# Side-chain replacements at a nanobody interface

A phenylalanine is the only aromatic residue of the site examined here, on a plasmid stabilization system protein. It sits in a short strand near the N-terminus, beside helices that mix aliphatic and charged side chains. All structures and binding outcomes below are computed rather than measured.

Target sequence: MKVFLSELAETKLLKLCEYLSENWNLKTRDKFITKLTEKIKQISIEPNSCQKSSEFDNLYKCVVTKQTSFFYRIKEEKKEIEIITIFDTRQHPEKLKKDID

Starting nanobody: QVQLQESGGGLVQPGSSLRLSCAASGFTFSKYAMHWVRQAPGKGPEWVSSIHKTGALTNYATSVKGRFSISRDNPSKTLYLQMNSLRPEDSAVYYCAASNLFLRPWDIDAMEYRGQGTQVTVSS

Co-folded model of the target and the binder:
């Protein structure tokens, strides 16, 4: 299935990569990008392989690191996957709802 | 009509430099991440480098880090690859490609657009 990022998810990816580069190093940023790429490849082949959300219809959560997950929806009619947002897994669900809405 | 046209390839000696260009038309260049992918005879495609749609982030294959530099000029809709300290193993057809993801492509056929390629040959 084809995978793409929403505008929100793209913005959060850019900010996270900048944060990792500035506050850690390029090696740490590149490791994160590698892990993210592996997870995106996984869902492109097995769209249901991450945990399904109990709170939101047709929403999946994929853990990338201890502190970072992404959320996606499967658009089965188009055979597409949209990554809706990337955020800290410790955040309150209300913040996620704002990203989804 | 979408077009990606690579240029700047050629036959050079080891240690030489080349600069590849990729001219884009028929789509909103500034909305896409851009990639260089190379393919040697009898081998599968190999990712070389990627650049974010704004130019703010770049990434390189381990085999080319420190020797190659990717850049883009959004006003002129042009992607570049500066290749320094060329080696015989860098010999390949080099393709530019566009996608909606900055991430390293795992499948060249998953790209939105791909060029026809330019030949680079490094030989003594």

Residues are numbered sequentially along each chain, not by an antibody scheme. In the binder's CDR2, H52 hydrogen-bonds to target E10, and L57 rests against target L14 and C17. In CDR3, L101 meets target L5, while F102, L103 and W106 cover the target helix from I33 to K41. Binder K65 (framework) and E112 (CDR3) form salt bridges with target D30 and K2, respectively. Each variant is compared with the parent sequence, the best design at that point.

## 1. L101N and R104M

The CDR3 replacements L101N and R104M are predicted to improve binding. Position 101 exchanges packing against target L5 for a hydrogen bond to the V3 backbone. Where arginine grazed target T37, methionine lies against K2 and V3, and binder L57 and L103 gain target L13 and L5, respectively. Closer engagement of the strand may explain the gain. Both replacements are carried forward.

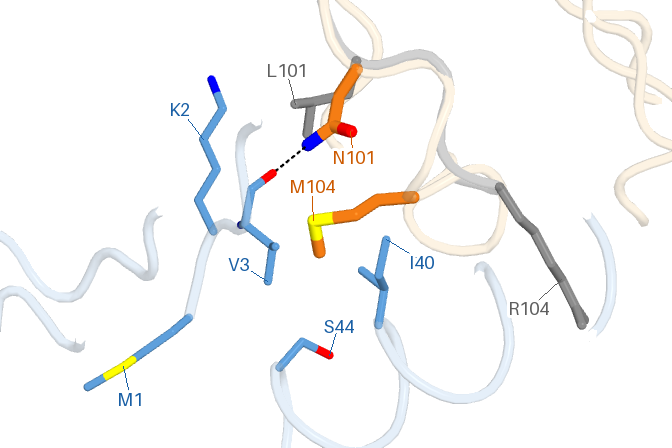
R104M and L101N near target K2, V3 and I40, with the old binder laid onto the new pose, old side chains in gray, new ones in orange and target residues in blue. Throughout, dashed lines are the polar contacts of just the one model drawn; the description keeps to bonds found in a majority of the models.

## 2. T58K and M104L

Combining T58K in CDR2 with M104L in CDR3 is predicted to impair binding. In the parent sequence, T58 brushes target I33 and M104 contacts target K2 and V3; the variant cannot be placed reliably. Lysine might be repelled by target R29, or branched leucine might fit the strand less well than flexible methionine.

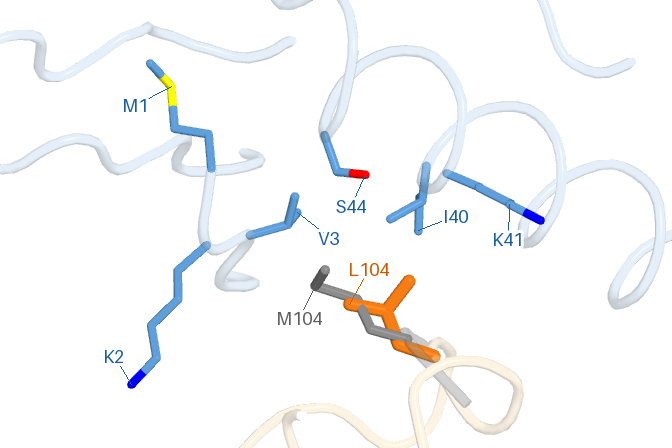
M104L with target K2, V3, I40 and K41.

## 3. A56N and N101H

With A56N and N101H, predicted binding is impaired. In CDR2, A56 only skims target L14 and R29, whereas N56 makes a backbone hydrogen bond to R29. H101, however, loses the hydrogen bond to target V3 and meets the strand only lightly, and a salt bridge from binder K53 to target E10 disappears. These losses apparently outweigh the new bond.

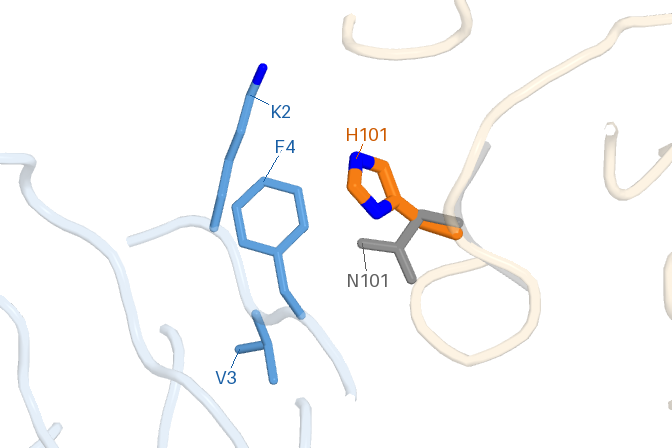
N101H beside target K2, V3 and F4.

## 4. N59A and F102A

N59A in CDR2 and F102A in CDR3 are predicted to impair binding severely. Both original side chains lie against target I33, and without them no dependable complex emerges. Alanine is probably too short to cover this hydrophobic part of the helix, although the two truncations cannot be judged separately.

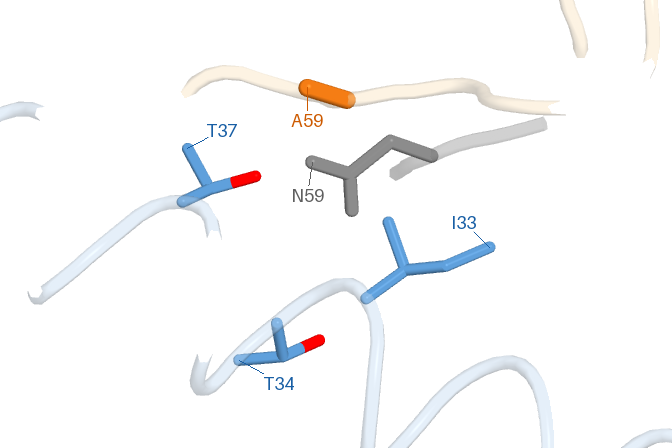
N59A with target I33, T34 and T37.

## 5. T58I and W106K

The variant carrying T58I and W106K is predicted to impair binding greatly. T58 has only marginal contact with target I33, but W106 spreads across target T37, I40 and K41. The variant's placement is uncertain. Losing the broad indole ring and putting a positive charge near K41 is a plausible cause, though T58I may contribute.

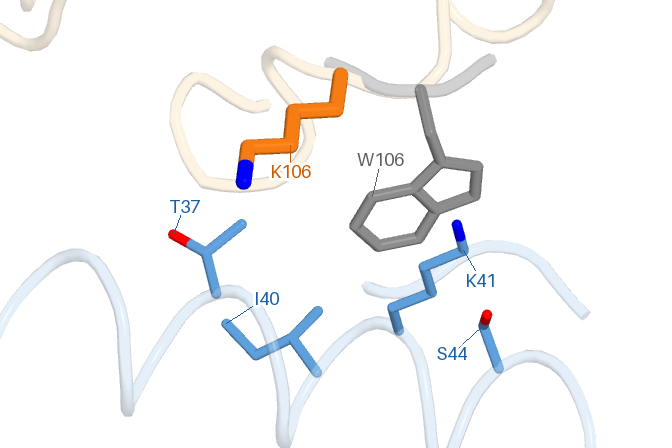
W106K with target T37, I40, K41 and S44.

## 6. N100V and P105N

Together, N100V and P105N in CDR3 are predicted to improve binding. Neither residue at position 100 contacts the target steadily, and N105 touches target T37 less than proline did, so local contacts do not explain the result. Elsewhere, binder L57 gains target R29 and K65 regains its bridge to D30, while L103 and M104 lose packing against the strand. The loop may settle differently. Both replacements enter the parent sequence.

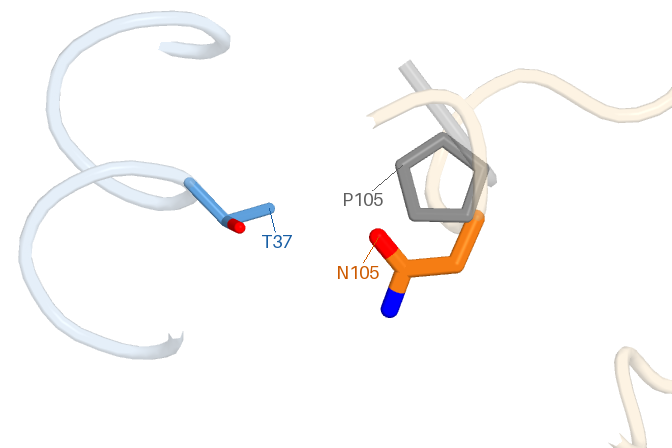
P105N beside target T37.

## 7. L57D and N101I

For L57D with N101I, the prediction is a large impairment of binding. L57 had rested on target C17, R29 and I33, while N101 bonded to the V3 backbone and contacted F4. No reliable arrangement is found for the variant. Burying aspartate on a largely nonpolar patch is likely costly, and isoleucine cannot make a side-chain hydrogen bond.

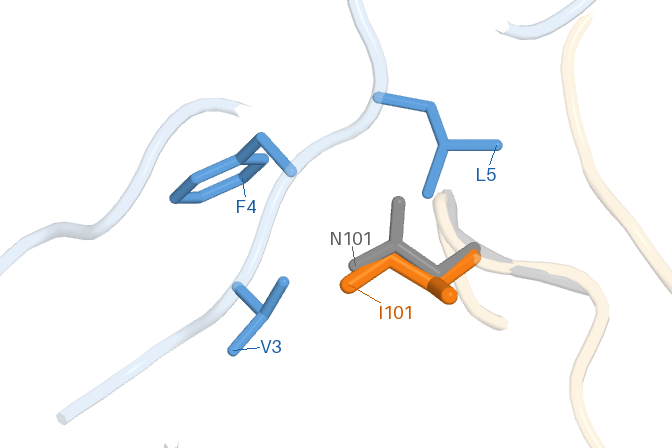
N101I near target V3, F4 and L5, with the variant laid onto the earlier design's pose.

## 8. L103T and W106F

L103T and W106F, both in CDR3, are predicted to impair binding sharply. In the parent sequence, L103 meets target L36, and W106 meets I40 and K41. The variant yields no trustworthy structure. Both replacements reduce nonpolar surface, suggesting that this helix needs bulk, but whether phenylalanine alone would serve at 106 remains open.

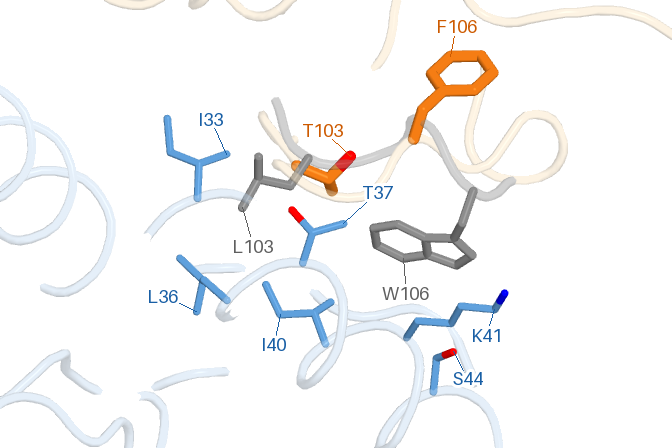
W106F and L103T near target L36, T37, I40 and K41, with the variant laid onto the earlier design's pose.

## 9. H52A and E112G

Predicted binding is greatly impaired by H52A and E112G. The replacements remove the histidine that bonds to target E10 and leans on L14, along with the carboxylate that pairs with target K2. The binder is left without a well-defined position, so one or both of these polar anchors may help orient it.

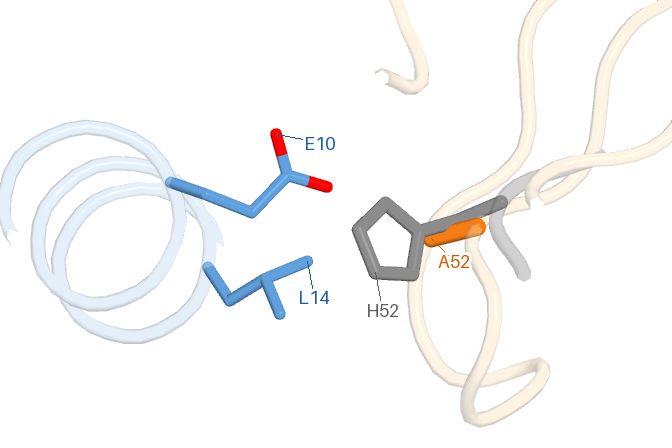
H52A with target E10 and L14.

## 10. N59F and L103M

N59F paired with L103M is predicted to impair binding. F59 covers target I33 more fully than asparagine did, but position 103 moves from target L36 to F4 as the pose shifts. Binder F102 gains a backbone hydrogen bond with target L5 and packing against L5 and E10. Meanwhile L57, K65 and W106 lose target R29, D30 and I40, respectively. The new contacts seem a poor exchange for that hold on the helix.

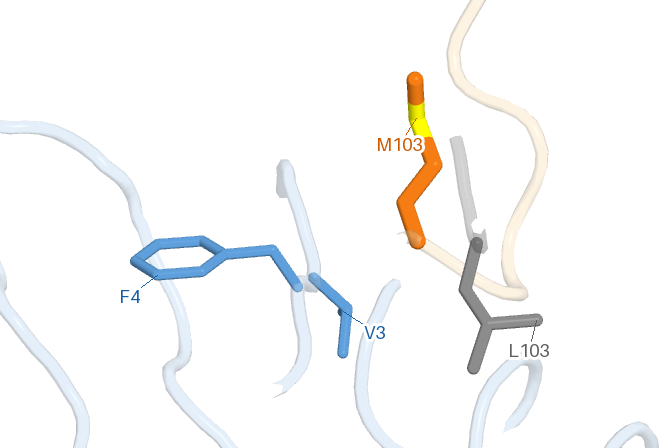
L103M near target V3 and F4, with the old binder laid onto the new pose.

## 11. H52D and W106N

Introducing H52D and W106N is predicted to impair binding severely. The parent sequence uses H52 against target E10 and L14, and W106 against I40 and K41; the variant's contacts cannot be assigned with confidence. Aspartate would probably repel E10, while asparagine offers little of tryptophan's packing surface.

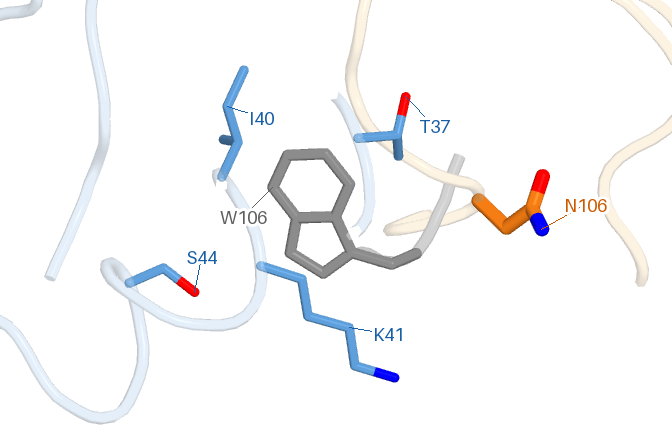
W106N near target T37, I40, K41 and S44, with the variant laid onto the earlier design's pose.

## 12. N105P and I108P

The CDR3 replacements N105P and I108P are predicted to impair binding. Position 105 still only grazes target T37, and 108 has no persistent contact either way. Binder N59 and M104 gain target I33 and V3, while L57 loses R29. These contacts offer no clear explanation, though the prolines may constrain the loop unfavorably.

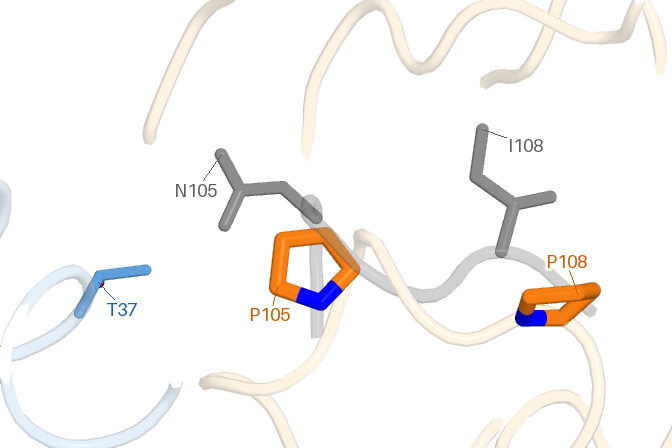
N105P and I108P with target T37.

## 13. T58S and A110V

T58S in CDR2 and A110V in CDR3 are predicted to improve binding. S58 makes a backbone hydrogen bond to target R29, which threonine only brushed. V110 just reaches target K2, whereas alanine had no stable contact. Binder V100 and M104 also settle against target F4 and V3. Small adjustments in either loop could be responsible, and both replacements are kept.

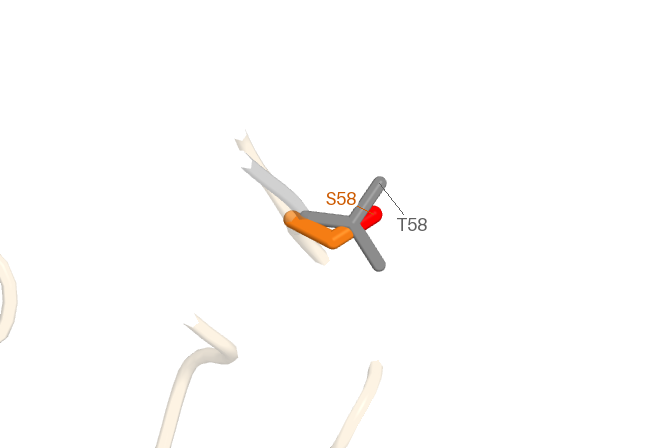
T58S, with no target residue close enough to be drawn.

## 14. S58T and N101L

When S58T accompanies N101L, predicted binding is greatly impaired. T58 loses the backbone hydrogen bond to target R29, and L101 trades its predecessor's bond to target V3 for packing against V3 and L5. Binder M104 and W106 also lose target V3 and S44. The combined losses may be responsible, but neither replacement can be singled out.

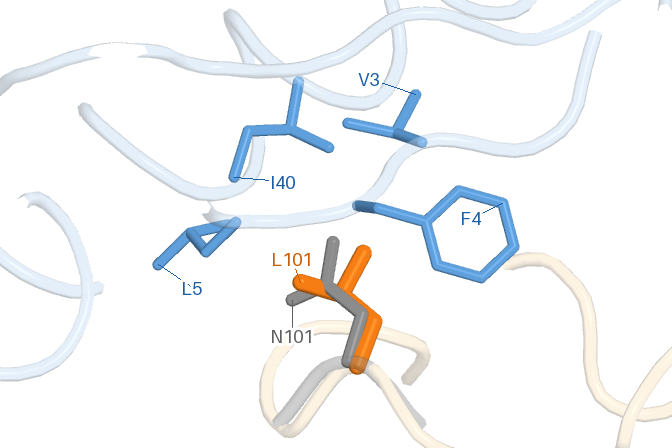
N101L with target V3, F4, L5 and I40.

## 15. S58D and F102W

S58D and F102W are predicted to impair binding by a wide margin. D58 retains the backbone bond to target R29 and adds a salt bridge to it. W102 lies against target L13 and I33, where phenylalanine only skimmed I33, while binder W106 loses T37. The contacts do not account for so large a decline; desolvating aspartate or accommodating tryptophan may be costly.

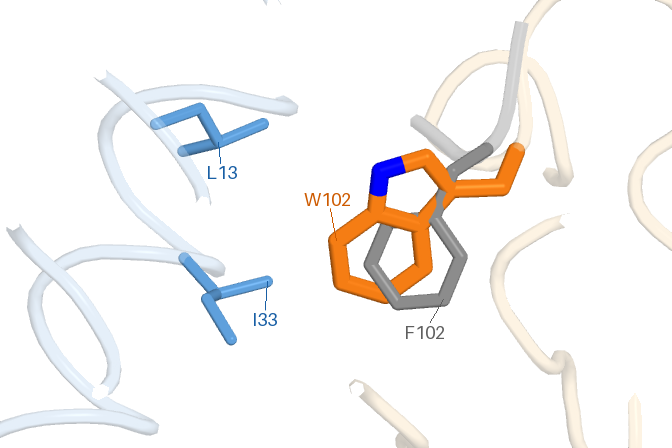
F102W with target L13 and I33.

## 16. S58T and V100D

The pairing of S58T with V100D is predicted to impair binding strongly. Position 58 loses its bond to target R29, and position 100 leaves target F4 for a salt bridge with K2. Binder L57, L103 and M104 gain some packing, but L57 loses target R29, K65 loses D30 and W106 loses S44. The added charge pair apparently cannot compensate.

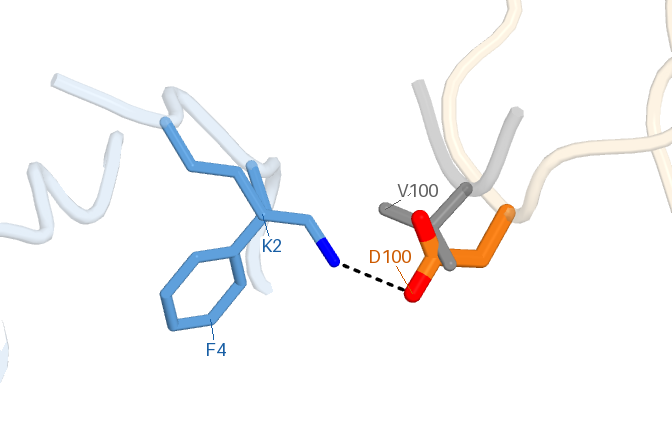
V100D with target K2 and F4.

## 17. N101L and V110A

N101L together with V110A is predicted to improve binding. Leucine replaces the hydrogen bond to target V3 with nonpolar contact, and A110 gives up a faint touch on target K2. Binder L57 gains target L13, while M104 loses V3. Both replacements are retained. Since N101L also appears in variant 14, its effect may depend on serine at 58, alanine at 110, or both.

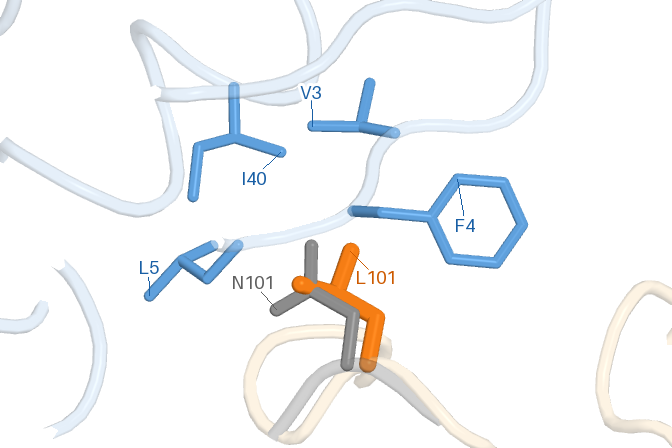
N101L beside target V3, F4, L5 and I40.

## The final design and the preferences of the site

Variant 17 is the best design overall: QVQLQESGGGLVQPGSSLRLSCAASGFTFSKYAMHWVRQAPGKGPEWVSSIHKTGALSNYATSVKGRFSISRDNPSKTLYLQMNSLRPEDSAVYYCAASVLFLMNWDIDAMEYRGQGTQVTVSS

It differs from the start by T58S, N100V, R104M and P105N, with positions 101 and 110 restored. Its interface is modelled confidently, and its predicted binding is far better than that of the starting nanobody.

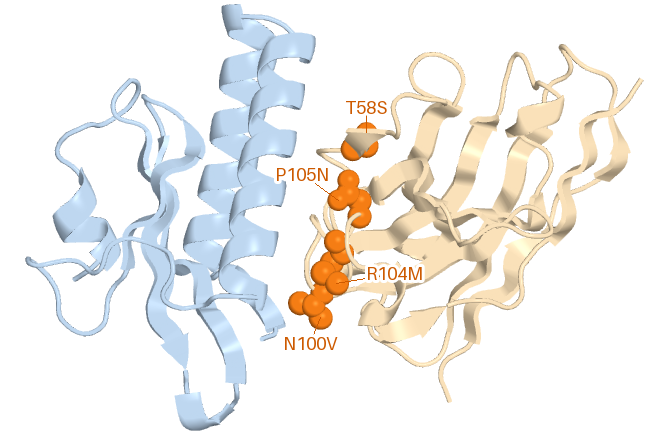
The whole final complex, with the target in pale blue, the binder in pale orange and side chains that differ from the start as orange spheres.

The predictions favor substantial nonpolar side chains against the target helices. Binder L57 covers target L13, L14, C17, R29 and I33; L103 covers L36, T37 and I40; and W106 lies on K41 and S44. Along the strand, binder V100 meets target F4 and L101 meets V3, although asparagine also serves at 101 by bonding to the backbone.

Around this core, the favored design keeps complementary polar partners: binder H52 with target E10, K53 with E7, K65 with D30, and E112 with K2. A small serine at 58 accompanies a backbone bond to target R29.

Because every replacement comes paired with another, individual preferences remain inferences. With that limit, the predictions argue against shrinking or charging the hydrophobic core, truncating binder H52 or F102, and adding prolines to CDR3. They also discourage placing aspartate at 58 or 100 merely to gain a salt bridge, since both such variants form the bridge and are still predicted to bind far worse.